# Mutating a minibinder against the flagellar chaperone FliS

The target was the flagellar secretion chaperone FliS from Eubacteriales.

Target sequence: MLENPYQQYKQISIMTASPGELTLMLYDGCLKQIGLANKFIDSHEKKNIALQKAQAILTELMSTLDMDYEISYNLFHMYEFIFRLLVHANIKNSKEDLDHASALLSDLRQAWAETVNKHRRGLHNDE

Starting minibinder: MSSRDDRRYFRFLEREYPNMSDEDKEEAVRYYAKYRKSGKSMSPEEKQEHMREMSEFMDRALARA

The two are predicted to dock like this:
Amino acid sequence: MLENPYQQYKQISIMTASPGELTLMLYDGCLKQIGLANKFIDSHEKKNIALQKAQAILTELMSTLDMDYEISYNLFHMYEFIFRLLVHANIKNSKEDLDHASALLSDLRQAWAETVNKHRRGLHNDE
Amino acid sequence: MSSRDDRRYFRFLEREYPNMSDEDKEEAVRYYAKYRKSGKSMSPEEKQEHMREMSEFMDRALARA
């Protein structure tokens, strides 16, 4: 169903459209809110609050993109797809959609963290 | 008026969704372009509503594809 997003997002991390460390914080915040929605799947109110916060973080991520980079189109699309999964999860009370969204964001985070680590090593050159 | 940015997103949609109609790809580009042009001036609530509208459109477009 999905293309190989890991390879795409390793490329994205090299050509970052926003500060890498801030992006990691946004990914972590979004993953936290998806986890809370999963925990509270049977409480419409608590689930909805968590998903609204996760969706807000996704729109912030979209706003940080520099569209001068080709990879930013892939990122915008991926953030929009994750946003759609969260909308569906909220309407259907779907743990499957939450797990899918969480897996995609986790893959993005991993690729971004690797790029941040490489950039940090380059700036400090401890080795 | 079609910008380079709009054309690049359209070509991305052609690759990602080869079965989506040209009319639906053009509409998806309009949602994208509005966010790109107006996103800086949107409140957080306006951004979420815009993306909710785009998401609902994308669901319909993909169901038609």

All structures and binding effects here were predicted by computation, and none should be taken as an experimental result.

## Step 1: R52L + S55F

In binder helix 3, Arg52 grazed target Gln55 and Phe83, and Ser55 rested against target Arg84. Binding was modelled for the pair, which hurt it badly. The mutant could not be placed reliably on FliS. A bulky ring may not have fitted in the serine's space, though either mutation could have been responsible.

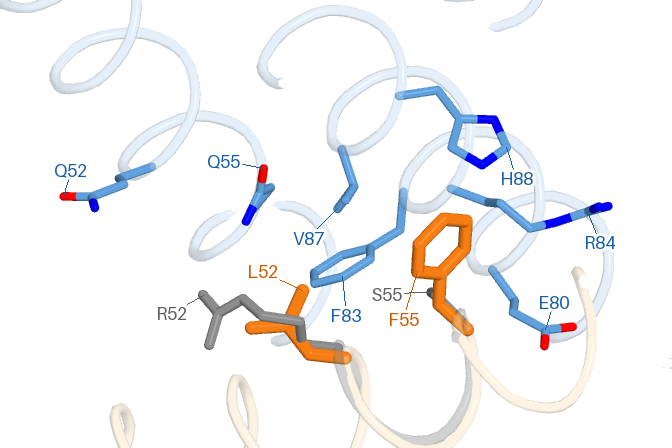
R52L + S55F near target Gln55, Phe83 and Arg84, with old side chains gray, new ones orange and target residues blue. Dashes in these pictures mark polar contacts in a single prediction; the description keeps to bonds found in a majority of the models.

## Step 2: Y9W + L62A

Binder Tyr9, in helix 1, packed against target Tyr73 and Phe76, while Leu62, in helix 3, only brushed target Arg84. Honestly, the prediction looked like a big step backward. Trp9 also reached target Met67, and Ala62 made no lasting contact. Binder Asp5 and Tyr32 both lost target Tyr73, suggesting that the larger indole crowded its neighbors.

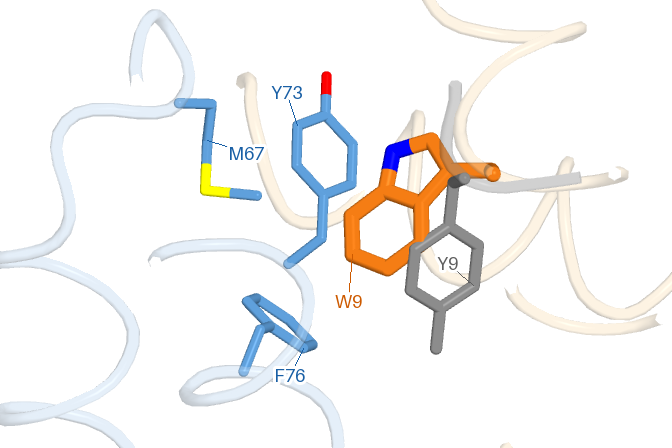
Y9W with target Met67, Tyr73 and Phe76.

## Step 3: Y9F + F12Y

In helix 1, Tyr9 lay on target Tyr73 and Phe76, and Phe12 on target Asn74 and His77. Placed in the working design, these mutations shifted predicted binding very unfavorably. Both rings kept their partners, although binder Met54 lost target Phe76. The contacts did little to explain why moving a hydroxyl cost so much.

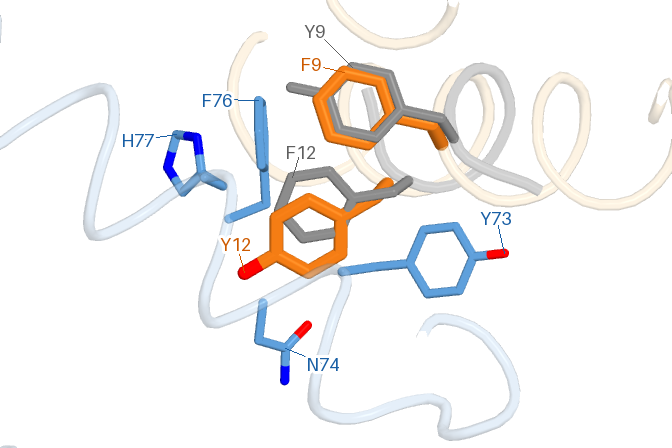
Y9F + F12Y with target Tyr73, Asn74, Phe76 and His77.

## Step 4: R8K + F12L

Arg8, in helix 1, formed a salt bridge with target Glu70 and leaned on target Tyr73. Phe12 covered target Asn74 and His77. The pair left the binder's predicted hold tighter, and this became the working design.

Lys8 kept Arg8's contacts and also packed against Glu70, while Leu12 added Tyr73. Elsewhere, binder Tyr17 gained a hydrogen bond to target Arg84, and Ser55 reached target Phe83. The smaller leucine may have let the helix settle better, but neither mutation was tested alone.

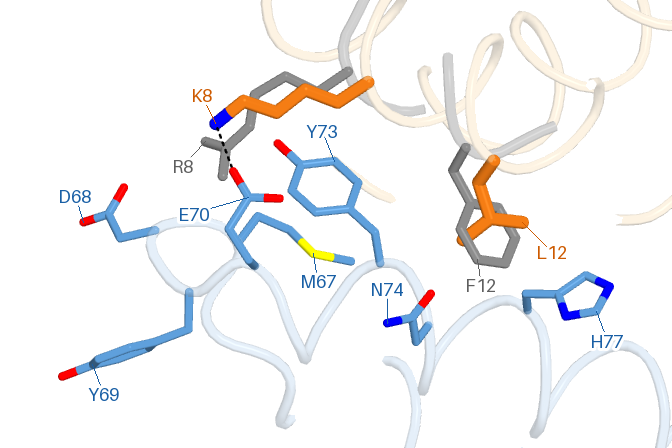
R8K + F12L with target Glu70, Tyr73, Asn74 and His77.

## Step 5: D5Y + Y32K

Asp5, in helix 1, hydrogen-bonded to target Tyr73. Tyr32, in helix 2, sat against target Met67, Tyr73 and Phe76. When evaluated, the pair severely hurt predicted binding. Tyr5 touched target Met67, Asp68 and Tyr73, but Lys32 retained only Phe76, and binder Leu12 lost Tyr73. A charged chain was probably a poor substitute for a ring on this hydrophobic patch.

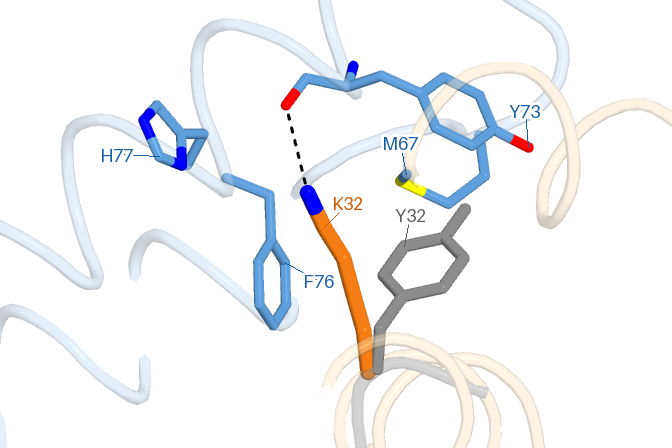
Y32K with target Met67, Tyr73 and Phe76.

## Step 6: M58Q + D59A

In helix 3, Met58 packed against target Arg84, and Asp59 touched and hydrogen-bonded to target His88. This mutant looked like a major setback in the predictions. No trustworthy complex emerged. Losing a nonpolar side chain and a hydrogen bond together may have unfastened this end of the interface.

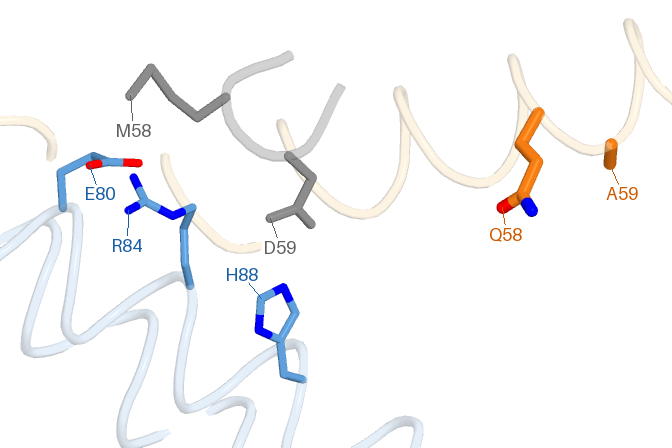
M58Q + D59A laid onto the earlier pose, with target Glu80, Arg84 and His88.

## Step 7: Y32K + K40A

In helix 2, Tyr32 contacted target Met67, Tyr73 and Phe76, while Lys40 skimmed target Ser63. In the working design, the pair moved computed binding sharply for the worse. Ala40 had no steady partner, yet Lys32 kept all of the tyrosine's, and binder Gln48 gained target Gln52 and Phe83. The contacts did not explain the drop, but a second poor result with Lys32 suggested a cost for burying charge there.

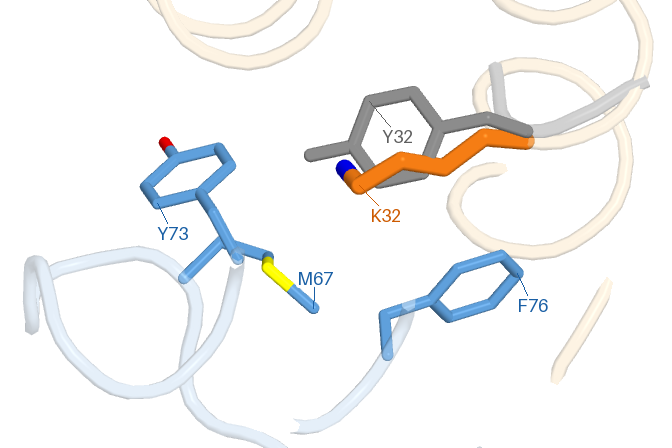
Y32K against target Met67, Tyr73 and Phe76.

## Step 8: D5L + L12H

In helix 1, Asp5 hydrogen-bonded to target Tyr73, and Leu12 spanned target Tyr73, Asn74 and His77. The mutations left the modelled hold much looser. Leu5 packed against Tyr73, but His12 kept only Asn74. The polar imidazole seemed less suited than leucine to lying between the target's rings.

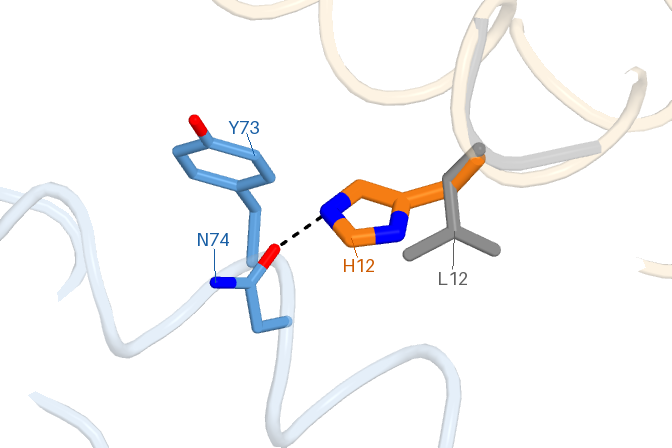
L12H with target Tyr73 and Asn74, the old binder laid onto the new pose.

## Step 9: K47Y + M54Q

Lys47, in helix 3, packed on target Thr59, formed a salt bridge with Glu60 and hydrogen-bonded to Ser63. Binder Met54 lay against target Phe76 and Glu80. Evaluation predicted that the pair greatly harmed binding. The binder adopted another pose, with Tyr47 at target Gln52 and Gln55, and Gln54 lacking a stable contact. Removing both a charge pair and hydrophobic packing probably let it slip.

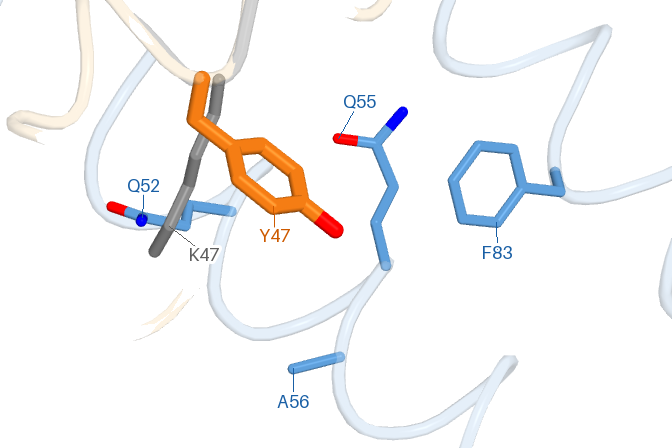
K47Y with target Gln52, Gln55 and Ala56, the old binder laid onto the new pose.

## Step 10: K47H + R52Q

In helix 3, Lys47 engaged target Thr59, Glu60 and Ser63, while Arg52 lightly touched target Gln52 and Phe83. Frankly, the computed result looked like a long step backward. The pose changed again, taking His47 to target Gln52 and Gln55, and the binder's new Gln52 to target Ile91. Shorter and mostly uncharged, histidine likely could not replace lysine opposite Glu60.

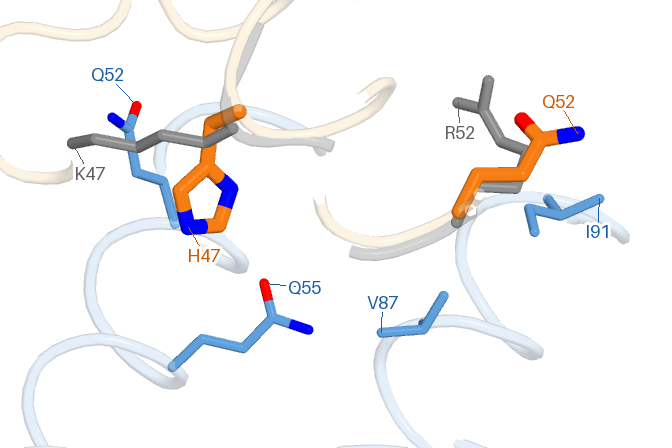
K47H + R52Q with target Gln52, Gln55 and Ile91, the old binder laid onto the new pose.

## Step 11: L12Y + Y35H

Leu12 contacted target Tyr73, Asn74 and His77. Tyr35, in helix 2, packed against target Met62 and Phe76 and hydrogen-bonded to Ser63 and the Thr59 backbone. Added to the working design, the pair shifted predicted binding strongly downward. The binder's placement became uncertain. Histidine may have been too short for Tyr35's hydrogen bonds, and Tyr12 had also featured in the loss at step 3.

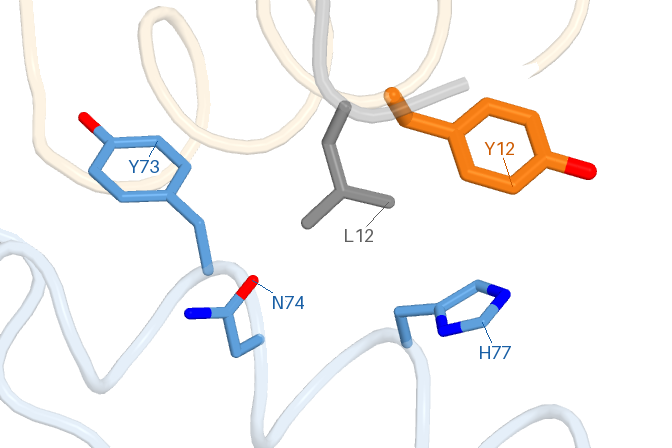
L12Y laid onto the earlier pose, with target Tyr73, Asn74 and His77.

## Step 12: Y17F + S55T

Tyr17, in a binder loop, lay against target His77 and hydrogen-bonded to it and to Arg84. Binder Ser55 touched target Phe83 and Arg84. These mutations left the predicted hold looser. Phe17 kept the packing but, lacking a hydroxyl, lost the hydrogen bonds, a plausible cause. Thr55 added target Glu80, while binder Lys8 and Asp59 lost packing against target Glu70 and His88, respectively.

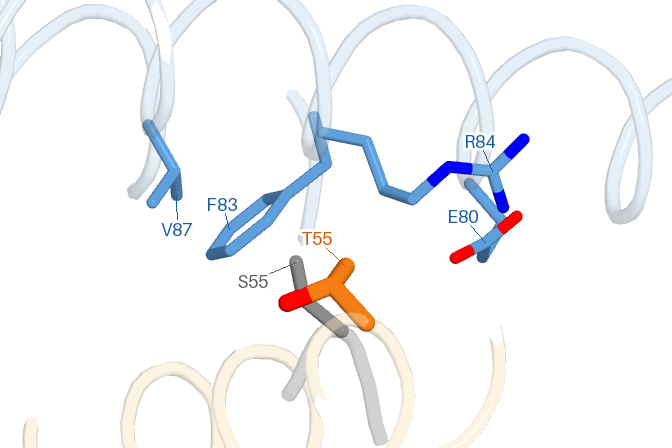
S55T with target Glu80, Phe83 and Arg84.

## Step 13: K47E + M51I

In helix 3, Lys47 paired with target Glu60, and Met51 nestled among target Thr59, Met62, Phe76, Glu80 and Phe83. Binding was computed for the combination, which hurt it considerably. No dependable pose was found. Glu47 would have faced a like charge, and branched isoleucine may have lacked methionine's flexible reach.

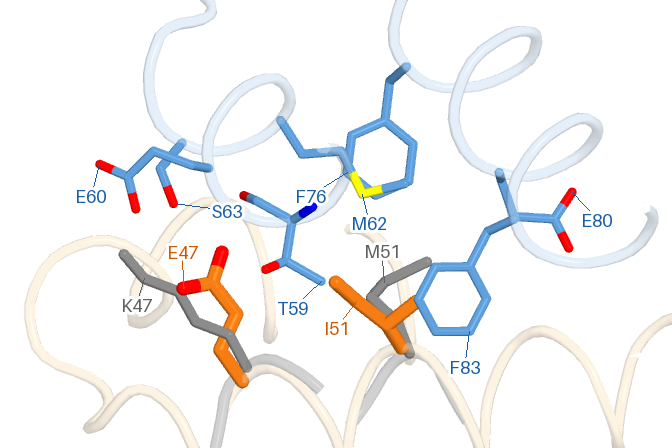
K47E + M51I laid onto the earlier pose, with target Thr59, Glu60, Met62 and Phe83.

## Step 14: Y35L + S55K

Binder Tyr35 joined packing on target Met62 and Phe76 with hydrogen bonds to Thr59 and Ser63. Binder Ser55 sat by target Phe83 and Arg84. Honestly, this mutant looked far worse in the predictions. Its position on FliS was unresolved. Leucine could not supply the side-chain hydrogen bonds, and Lys55 may have been repelled by Arg84.

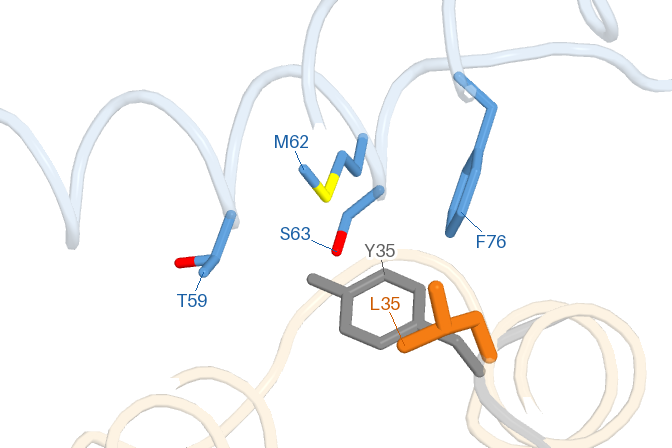
Y35L laid onto the earlier pose, with target Thr59, Met62, Ser63 and Phe76.

## Step 15: Y32E + D59V

Binder Tyr32 covered target Met67, Tyr73 and Phe76, and binder Asp59 hydrogen-bonded to target His88. Introduced into the working design, the pair shifted modelled binding very unfavorably. No convincing arrangement resulted. Negative charge at position 32 seemed no more welcome than positive, although valine's inability to hydrogen-bond to His88 may also have mattered.

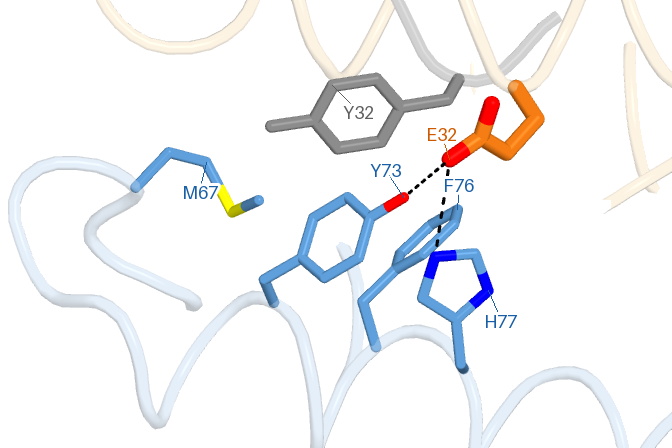
Y32E with target Met67, Tyr73 and Phe76.

## Step 16: M51P + S55H

In helix 3, Met51 filled the space among target Thr59, Met62, Phe76, Glu80 and Phe83, with Ser55 beside target Phe83 and Arg84. The pair left the computed hold far weaker. Pro51 only grazed Thr59. His55 touched Met62 and Phe83 and hydrogen-bonded to Glu80, but binder Lys47, Gln48 and Asp59 each lost contacts. Proline probably both vacated the site and distorted the helix.

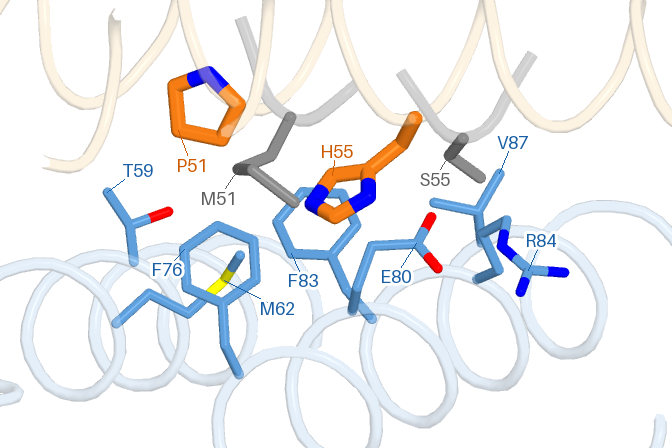
M51P + S55H with target Thr59, Met62, Glu80 and Phe83.

## Step 17: M51Y + M58E

Binder Met51 lay in that same site, and Met58 rested on target Arg84. On evaluation, the mutations did heavy damage to predicted binding. Tyr51 kept methionine's partners except Glu80. Glu58 formed a salt bridge with Arg84 but sat close to the negative Glu80. Binder Tyr35 switched its backbone hydrogen bond from target Thr59 to Met62, and Lys8 and Leu12 lost some packing. Repulsion and crowding may have outweighed the new bridge.

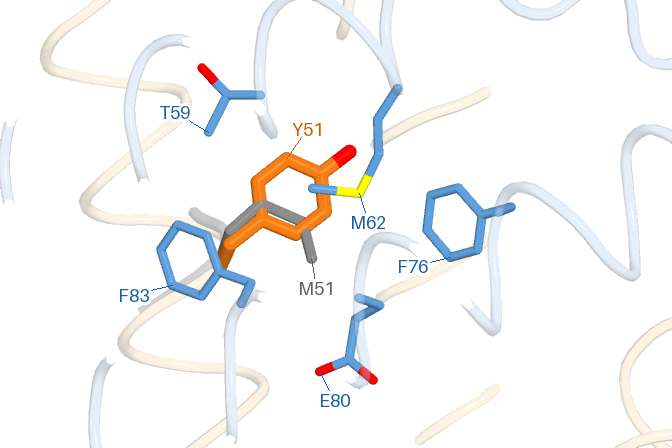
M51Y with target Thr59, Met62, Phe76, Glu80 and Phe83.

## Step 18: K8R + K47R

Binder Lys8 and Lys47 formed salt bridges with target Glu70 and Glu60, respectively. Honestly, the prediction looked like a wash, and the working design stayed unchanged. Both arginines kept the bridges, with Arg47 packing against target Ser63 instead of hydrogen-bonding to it. Positive charge appeared to matter more than which residue carried it.

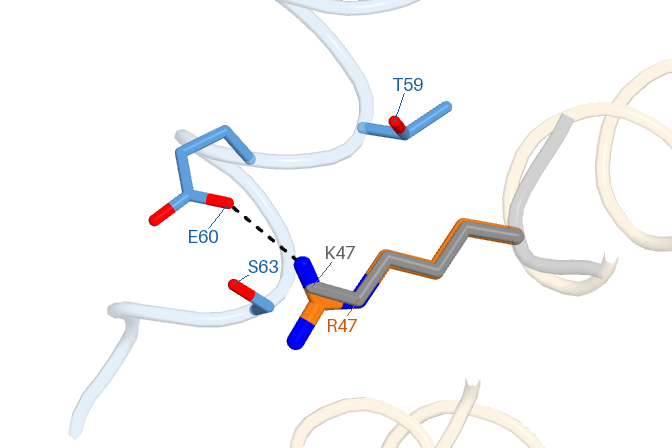
K47R with target Thr59, Glu60 and Ser63.

## Step 19: D5P + Y32F

Binder Asp5 hydrogen-bonded to target Tyr73, and Tyr32 packed against target Met67, Tyr73 and Phe76. Placed in the working design, the pair shifted predicted binding favorably and was kept.

Pro5 packed against Tyr73, and Phe32 retained the tyrosine's partners. Binder Lys47 lost its hydrogen bond to target Ser63, and Met51 lost target Phe76. The hydrophobic patch may have preferred less polar neighbors, and proline is more easily tolerated near a helix's start than in its middle. The separate contributions remained unknown.

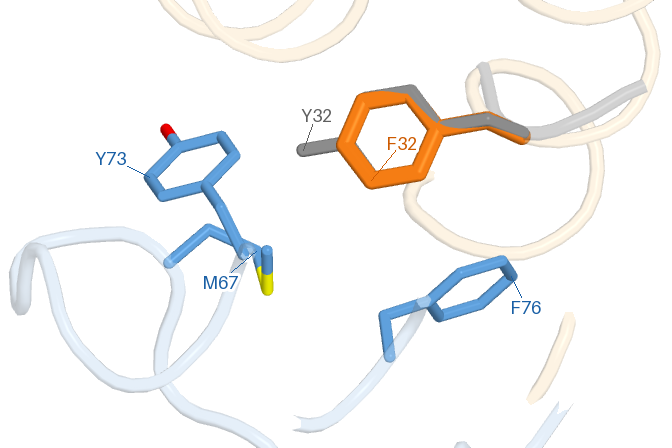
Y32F with target Met67, Tyr73 and Phe76.

## The resulting design

The best design carried D5P + R8K + F12L + Y32F. It was predicted to bind far better than the starting minibinder, with a confidently modelled interface.

Final sequence: MSSRPDRKYFRLLEREYPNMSDEDKEEAVRYFAKYRKSGKSMSPEEKQEHMREMSEFMDRALARA

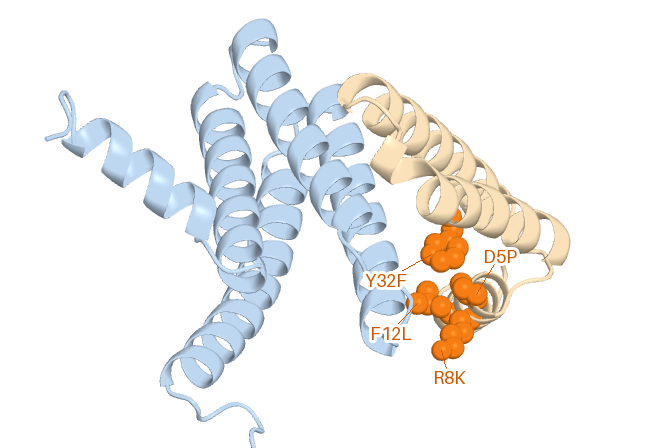
The whole final complex, with FliS pale blue, the binder pale orange and side chains that differ from the start as orange spheres.

## What the predictions favored against FliS

Mutations always came in pairs, so these preferences were inferred rather than isolated.

Around target Met67, Tyr73, Phe76 and His77, the predictions favored close, uncharged packing from binder Pro5, Tyr9, Leu12 and Phe32. Across the target's Thr59, Met62, Phe76, Glu80, Phe83 and Arg84, they favored flexible methionines at binder positions 51, 54 and 58, with a small serine at 55.

Polar contacts framed this packing. The favored designs had lysine or arginine at binder positions 8 and 47, facing target Glu70 and Glu60. They also kept hydrogen-bonding side chains: Tyr17 for target His77 and Arg84, Tyr35 for the target Thr59 backbone, and Asp59 for target His88.

The predictions argued against charge at binder position 32, tryptophan at 9, polar rings at 12, bulk at 55, proline within helix 3 and loss of the positive charge at 47. New contacts alone were a poor guide, since several mutants gained them and still had much weaker predicted binding.